The target is a bacterial ferredoxin.

Target sequence: MTVSTKKKDSEKTFQVKVIEHQNPNNPKVLSVLEGTTILEAMQENAIHLQHNCGGVCACSTCHVIIKEGMENLPEMTDEEEEQLDEAVGLTLTSRLGCQCKIYGDITVVIPDQSIYLGH

Starting minibinder sequence: QRRLSKKEYKALKRRMREIFKPIIRRILRENGINYSSFISLSKEQRKFYNYLQLIARLKIRLFLQKFLQ

Structure prediction before any mutation:
């Protein structure tokens, strides 16, 4: 009898290095199951990432910047690209965290989210 | 240069993405890269794929800048 059922047949995990805008010199390193989205990874590890639409690709508030490991994320869909155009501080390596399933190690920057907090 | 509305800008960007999609797919196939198996790609192949996507996005952005000025 097992106490936990968190492990599966394919329990491949990856390291996700998170650099937050407000604390860039104190990055966090997460261990994340293959296929987990960046948004899910933040939620599971109590890191705040805004998601005003609830993670359904209807907003741009889960905007993240991929510093390393873009090759470990899937191709951006047309839906993601359209929503991403609304992101403040858009870069060439910007993605929406709710759309990025993780298939390898990445380094992710969470940009300044203060504009999304109701002011 | 004529300014585009947000809706016109998004529609034009979408059309340009549709133009680049078959071009990128052809380049991938001619270089032995099958996107449908992303996990099976080598790191070099994934970087090449991402490079092509980045180039396409840059070309589209540069083209669309004419309609913002």
């Amino acid at each position: 009898m097992t106490v936990s059922t968190k492990k599966k047949d394919s329990e491949k995990t990856f390291q996700v290095k998170v650099i937050e805008h407000q604390n860039p010199n104190n990055p966090k390193v997460l261990s994340v199951l293959e296929g987990t989205t960046i948004l899910e990874a933040m939620q599971e590890n109590a890191i705040h990432l805004q998601h005003n639409c609830g993670g359904v690709c209807a907003c741009s508030t889960c905007h993240v910047i991929i510093k390393e490991g873009m090759e470990n994320l899937p191709e951006m869909t047309d839906e993601e690209e359209e929503q991403l155009d609304e992101a403040v501080g858009l870069t060439l390596t910007s993605r929406l965290g709710c759309q990025c399933k993780i298939y390898g190690d990445i380094t992710v920057v969470i940009p300044d989210q203060s504009i999304y907090l109701g002011h | 240069q004529r300014r585009l509305s947000k809706k016109e800008y998004k529609a034009l960007k979408r059309r340009m993405r549709e133009i680049f999609k078959p071009i990128i797919r052809r380049i991938l196939r001619e270089n032995g890269i099958n996107y449908s198996s992303f996990i099976s790609l080598s790191k070099e192949q994934r970087k090449f794929y991402n490079y092509l996507q980045l180039i396409a996005r840059l070309k589209i952005r540069l083209f669309l800048q004419k309609f913002l000025q």

All structures and binding effects described here were predicted by computation, and none was measured.

The first variant was K13R+K47E. In the binder's first helix, Lys13 lay against the target's Asp85 and formed a salt bridge with it, while Lys47, in the second helix, rested on the target's Glu71. The variant scored about level with the starting design, which was kept. Arg13 preserved the salt bridge, and Glu47 stayed against Glu71 despite their like charges. New packing by the binder's Lys43 and Arg61 may have offset that repulsion.

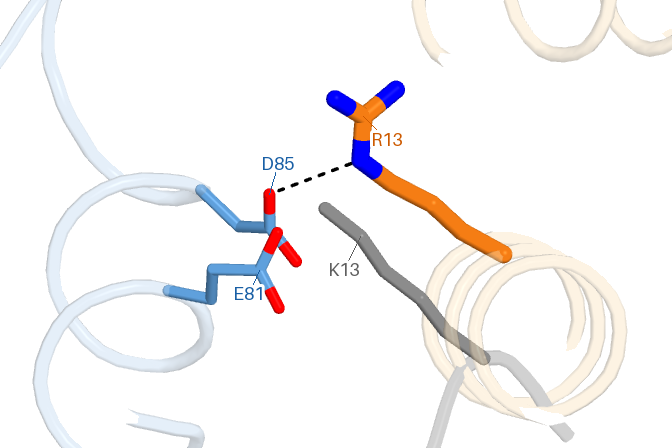
K13R is shown near the target's Glu81 and Asp85, with the old side chain gray, the new one orange and target residues blue. Only one of the repeated predictions is pictured each time, with dashes for its possible hydrogen bonds; a bond that most other predictions lack is treated as absent in the text.

R17N+R57N replaced an arginine in each binder helix. Arg17 packed against the target's Glu81 and paired with its charge, and Arg57 lay on the target's Met76. The variant scored far below the starting design, and the model could not place it reliably. Short, neutral asparagine probably lacked the reach and charge to serve this acidic surface, though the two replacements could not be judged separately.

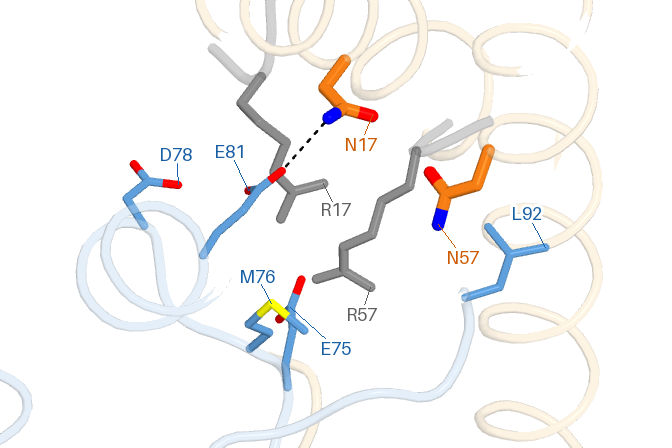
R17N+R57N is shown with the target's Glu75, Met76, Asp78, Glu81 and Leu92.

R17W+R57L put hydrophobic side chains in place of the same arginines, which touched the target's Glu81 and Met76. This variant also came out behind in the prediction, by a smaller margin, and its position on the target was uncertain. Tryptophan and leucine offered packing surface, but apparently that did not make up for the lost positive charge.

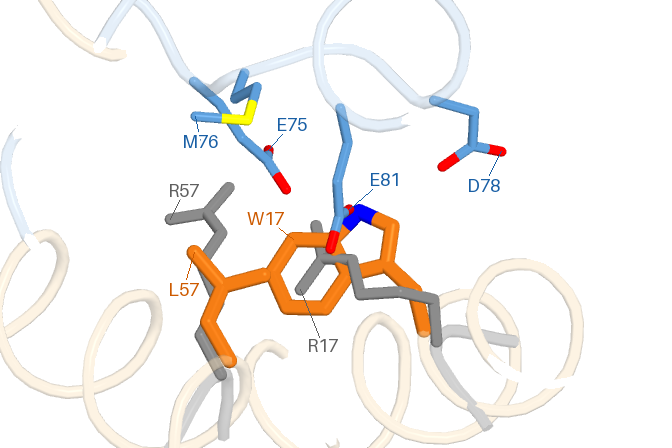
R17W+R57L is overlaid on the earlier design's pose, near the target's Glu75, Met76, Asp78 and Glu81.

In R25K+N50V, the binder's Arg25, in the first helix, had no lasting contact with the target, whereas Asn50, in the second, packed against the target's Met70. The model judged the variant much less likely to bind and found no dependable placement. Since Arg25 kept its charge as lysine, suspicion fell on valine, which is branched near the backbone and lacks asparagine's polar group, but this was not tested alone.

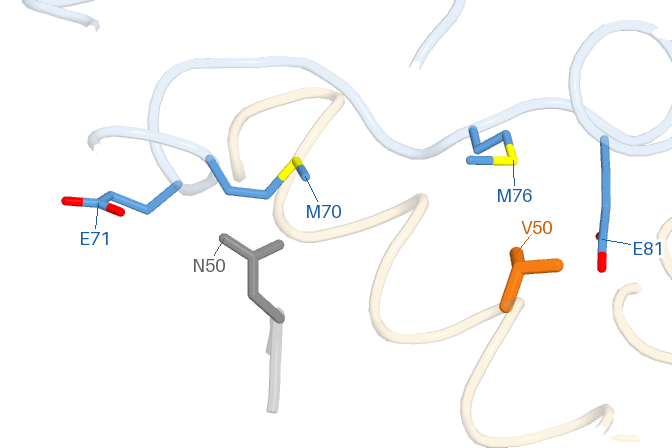
N50V is overlaid on the earlier design's pose, with the target's Met70, Glu71, Met76 and Glu81.

K6R+L54I changed the binder's Lys6, which formed a salt bridge from the first helix to the target's Glu86, and Leu54, which packed from the second helix onto the target's Leu92. The pair was predicted to improve binding and became the best design so far. Both new residues kept those contacts. Elsewhere, the binder's Arg57 gained a salt bridge to the target's Glu81, and Ile39 left the target's Tyr103. A small adjustment in fit may explain the gain, which could not be assigned to either replacement.

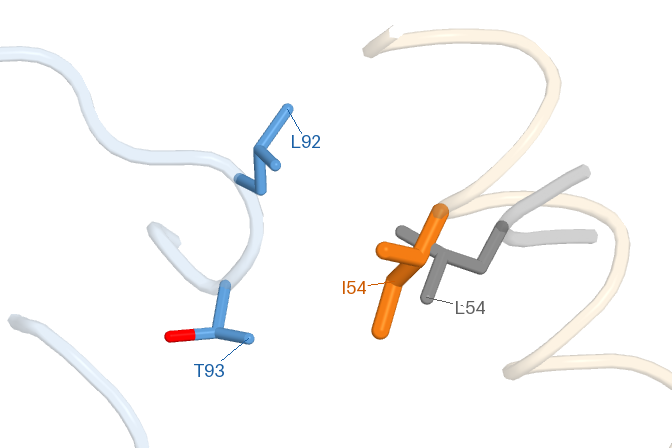
L54I is shown beside the target's Leu92 and Thr93.

A56R lengthened a residue of the binder's second helix that had made no steady contact with the target. It scored above the best design so far and was carried forward. Arg56 formed a salt bridge with the target's Glu81, while the binder's Arg17 gave up its own bridge to that residue. Arginine probably helped by bringing another positive charge within reach of this acidic region.

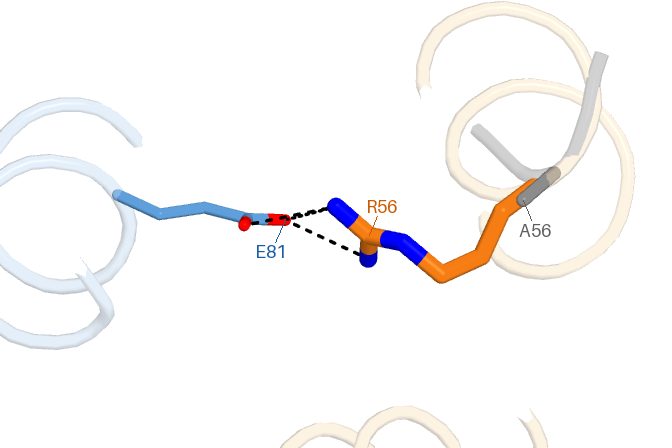
A56R is shown with the target's Glu81.

Y9R+K13A altered the binder's first helix, where Tyr9 had no regular partner and Lys13 still packed and paired with the target's Asp85. The variant came out ahead in the prediction, and both replacements were retained. Neither new residue held a steady contact. Instead, the binder's Arg61 gained packing on the target's Leu90 and a hydrogen bond to the backbone of Thr91, and the binder's Lys43 exchanged a hydrogen bond to Asn72 for packing on Glu71. The benefit thus seemed indirect, and the Lys13 salt bridge appeared dispensable.

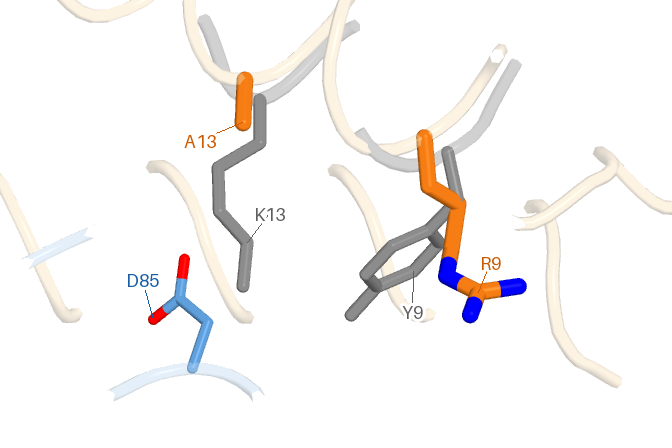
K13A and Y9R are shown near the target's Asp85.

R61Q replaced a second-helix arginine of the binder that formed a salt bridge with the target's Asp85, lay on Leu90 and hydrogen-bonded to the Thr91 backbone. Predicted binding was essentially unchanged, and Arg61 stayed. Gln61 only grazed the target's Leu92. The contacts did not explain why losing so much cost so little, a reminder that a well-connected residue need not be essential.

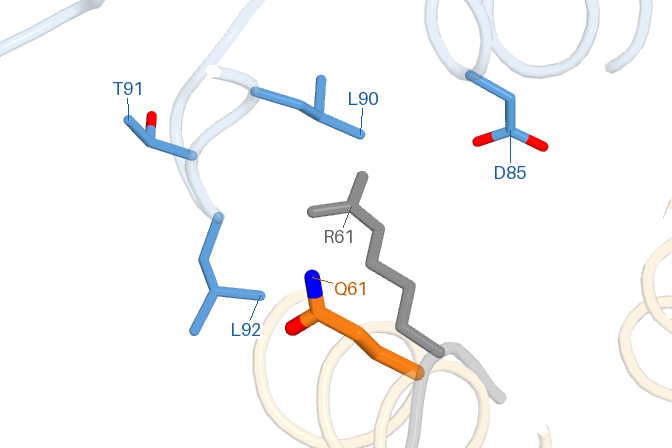
R61Q is shown with the target's Asp85, Leu90, Thr91 and Leu92.

K21E+F38I changed the binder's Lys21, a first-helix salt-bridge partner of the target's Asp78, and Phe38, which now lay on the target's Pro74 and Glu75 from the loop between the binder's helices. The variant scored below the best design so far. Glu21 made no steady contact, and Ile38 touched only Glu75. The binder's Glu18 moved away from the like-charged Asp78, but any relief was probably outweighed by the lost salt bridge, the lost packing of a ring on proline, or both.

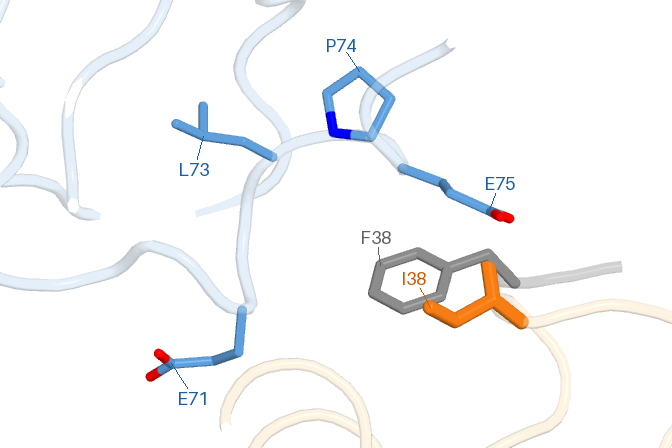
F38I is shown with the target's Glu71, Leu73, Pro74 and Glu75.

F38P+R56A again replaced the binder's ring on the target's Pro74 and Glu75, and also reverted Arg56, the partner of the target's Glu81. It was predicted to impair binding severely. Pro38 touched only Glu75, Ala56 had no steady contact, and the binder's Asn50 came off the target's Met70, although Arg17 regained its bridge to Glu81. Undoing the favorable A56R probably explained part of the drop, and proline may have added to it by constraining the loop.

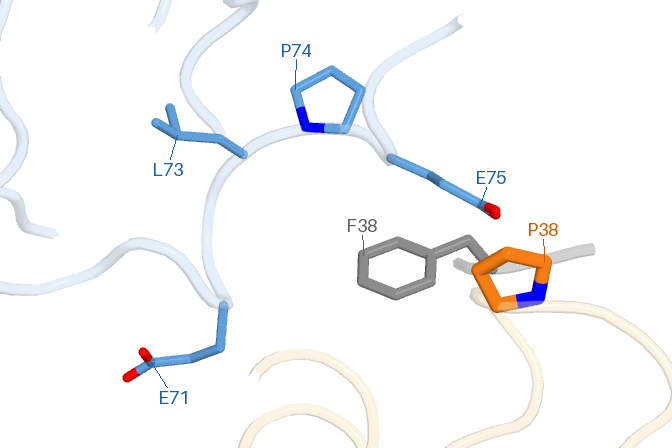
F38P is shown with the target's Glu71, Leu73, Pro74 and Glu75.

R17M changed only the binder's Arg17, which at this stage packed on the target's Glu81 and formed salt bridges with Asp78 and Glu82. By the model, the variant was less likely to bind. Met17 packed on Glu81 and Glu82 but could not pair with their charges, and a new bridge from the binder's Arg9 to the target's Asp85 did not compensate. Because methionine is also long and flexible, this single replacement suggested that charge mattered at position 17.

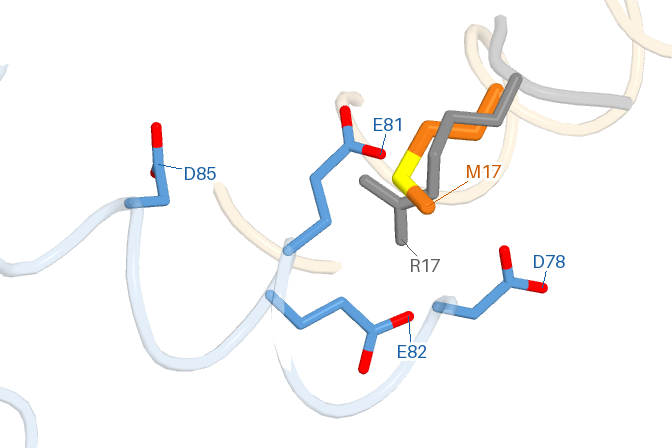
R17M is shown among the target's Asp78, Glu81, Glu82 and Asp85.

F38Y+I39M changed neighbors in the binder's loop, where Phe38 rested on the target's Pro74 and Glu75 and Ile39 no longer had a steady contact. The variant came out ahead in the prediction and became the best design so far. Tyr38 kept the ring's packing, and Met39 reached the target's Tyr103. Methionine's longer, unbranched side chain plausibly suited that aromatic surface, though tyrosine's hydroxyl may also have contributed.

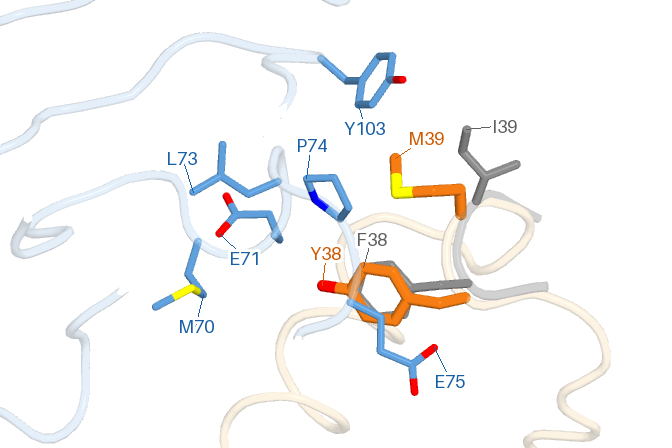
F38Y+I39M is shown with the target's Met70, Glu71, Leu73, Pro74, Glu75 and Tyr103.

I54K put a charged residue where the binder's Ile54 packed on the target's Leu92. It scored about the same as the best design so far and was not adopted. Lys54 still lay against Leu92, presumably through the hydrocarbon part of its side chain, so this position did not seem to require a wholly nonpolar residue.

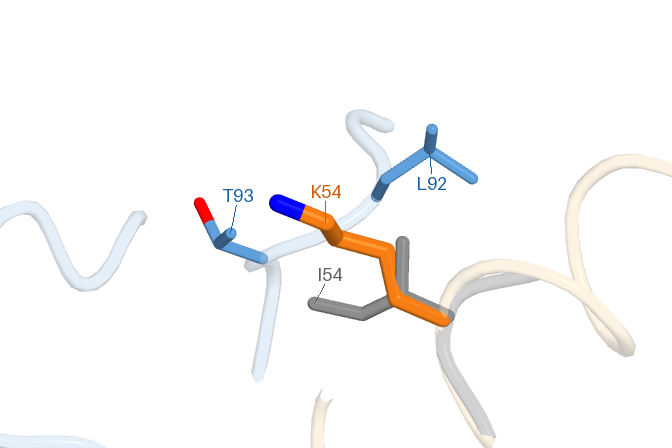
I54K is shown beside the target's Leu92 and Thr93.

R17L+R57I replaced the binder's Arg17 and Arg57, both now packed against the target's Glu81, with Arg17 also forming a salt bridge to Glu82. The variant fell far behind in the prediction, and no trustworthy bound arrangement emerged. As with the earlier replacements of this pair, removing positive charge beside the target's acidic helix was the likely cause.

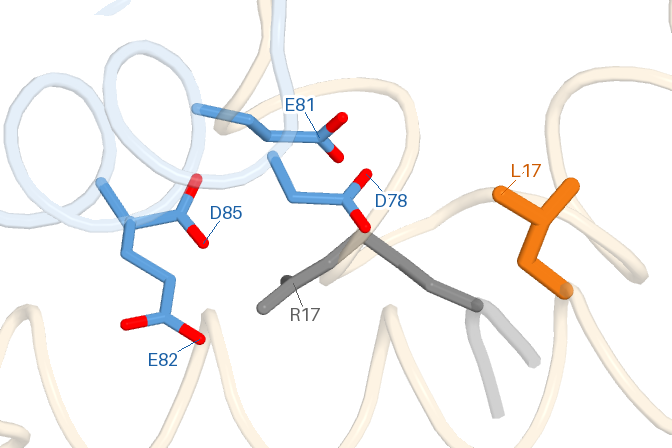
R17L is overlaid on the earlier design's pose, near the target's Asp78, Glu81, Glu82 and Asp85.

R17L+R57H again changed the binder arginines that met the target's Glu81 and Glu82, this time keeping position 57 polar. It too scored far below the best design so far. Leu17 packed on the target's Asp78 and Glu81, His57 both packed on and hydrogen-bonded to Glu81, and the binder's Arg61 lost its bond to the target's Thr91 backbone. Histidine is mostly uncharged at neutral pH, so these contacts probably could not replace the arginines' electrostatic attraction.

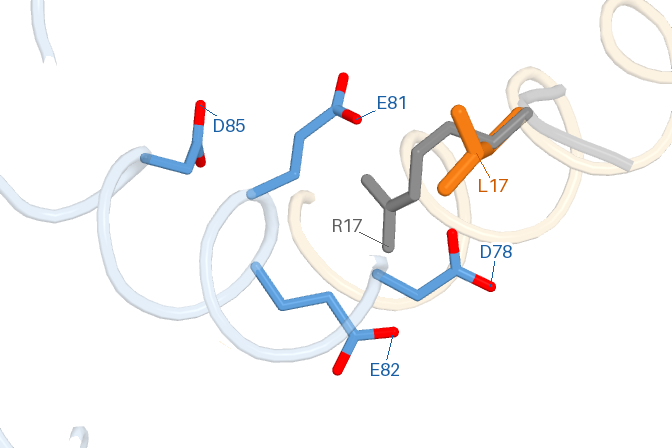
R17L is shown with the target's Asp78, Glu81, Glu82 and Asp85.

R46L+R56K changed the binder's second helix. Arg46 packed on the target's Glu71 and hydrogen-bonded to its backbone, and Arg56 paired with the target's Glu81. The model rated the variant far less likely to bind and left its placement unresolved. Leucine's side chain cannot donate a hydrogen bond, and lysine, though positive, is shorter than arginine and lacks its broad guanidinium group. Either change could have been responsible.

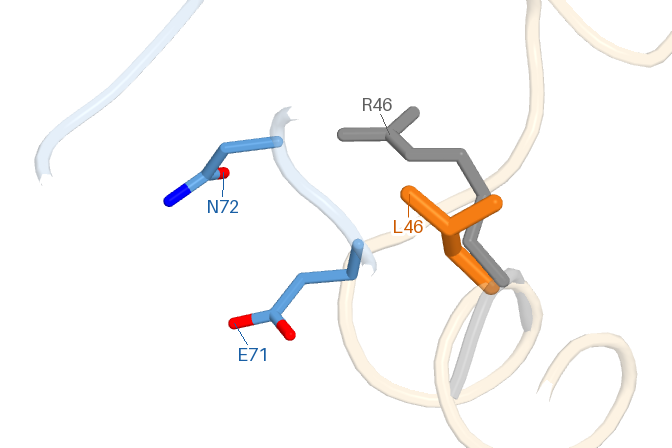
R46L is overlaid on the earlier design's pose, beside the target's Glu71 and Asn72.

R14H+Y49K replaced the binder's Arg14, which bridged from the first helix to the target's Glu82, and Tyr49, which packed and hydrogen-bonded from the second helix to the target's Glu75. The pair was predicted to impair binding greatly, with no reliable model of the complex. Net charge barely changed, which suggested that the position of a charge, or the fit of the tyrosine ring, mattered more here than total charge.

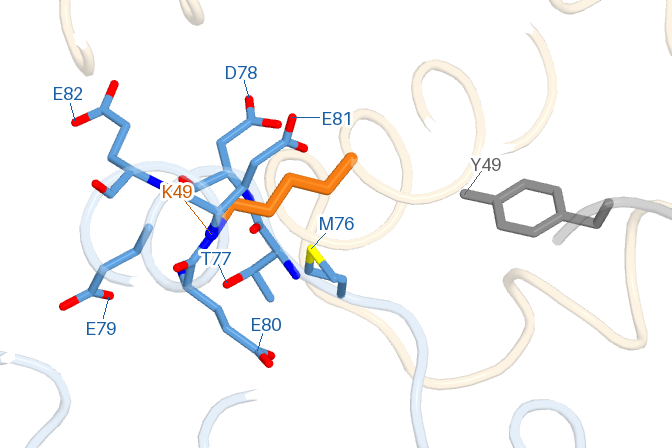
Y49K is overlaid on the earlier design's pose, with the target's residues from Met76 through Glu82.

K21E+I54F changed the binder's Lys21, paired with the target's Asp78, and Ile54, packed on the target's Leu92. The variant scored below the best design so far. Phe54 stayed on Leu92, joined there by the binder's Arg61, but Glu21 had no steady partner. The binder's Glu18 again moved away from Asp78, and Tyr35 lost its hydrogen bond to the target's Glu75. Both variants containing K21E had fallen behind, which implicated the charge reversal without excluding a cost from the bulkier phenylalanine.

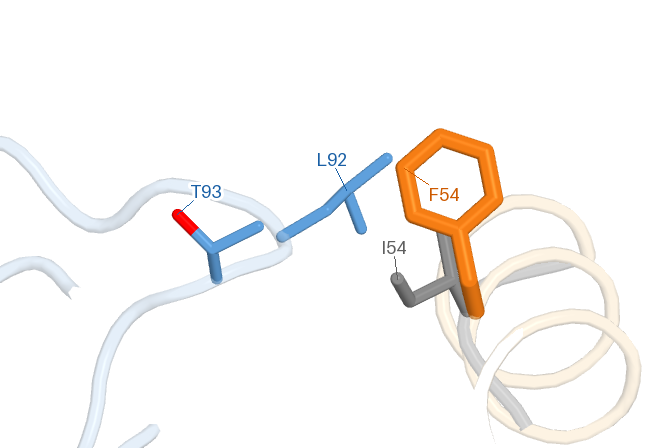
I54F is shown beside the target's Leu92 and Thr93.

The best design overall was the one reached with F38Y+I39M, carrying K6R+Y9R+K13A+F38Y+I39M+L54I+A56R. It scored far above the starting design, and its interface was predicted with confidence.

Final sequence: QRRLSRKERKALARRMREIFKPIIRRILRENGINYSSYMSLSKEQRKFYNYLQIIRRLKIRLFLQKFLQ

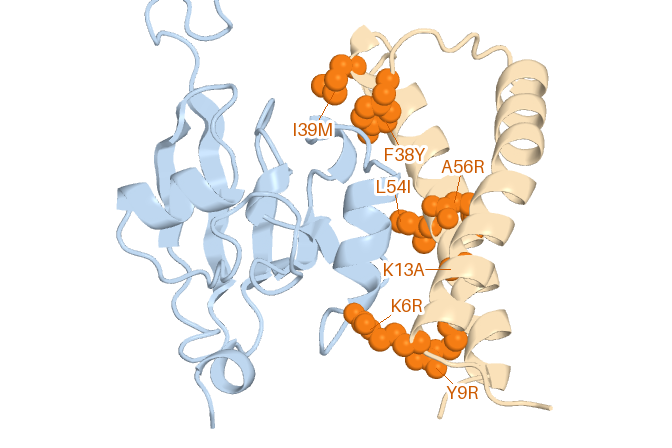
The final complex is shown with the target pale blue, the binder pale orange and side chains that differ from the start as orange spheres.

The predictions favored long, positive binder side chains facing the target's acidic stretch of Asp78, Glu81, Glu82 and Glu86. Single replacements gave the clearest support to arginine at binder positions 17 and 56, near Glu81 and Glu82. Paired replacements were consistent with keeping Arg14, Lys21 and Arg57, and the binder's Arg6 and Lys10 met Glu86. Salt bridges to the target's Asp85 seemed less important.

Along the target's stretch from Met70 to Glu75, the favored binder combined packing with hydrogen bonds: Asn50 on Met70, Arg46 on Glu71, Tyr35 and Tyr49 on Glu75, and an aromatic ring at position 38 over Pro74. The binder's Met39 added packing on the target's Tyr103, while Ile54 and Leu58 covered Leu92. Binder positions 54 and 61 tolerated lysine and glutamine, respectively. The predictions argued most clearly against removing the charge at position 17 and, less directly, against an acid at 21, a nonaromatic residue at 38, or the loss of the polar side chains at 46 and 50 or the tyrosine at 49.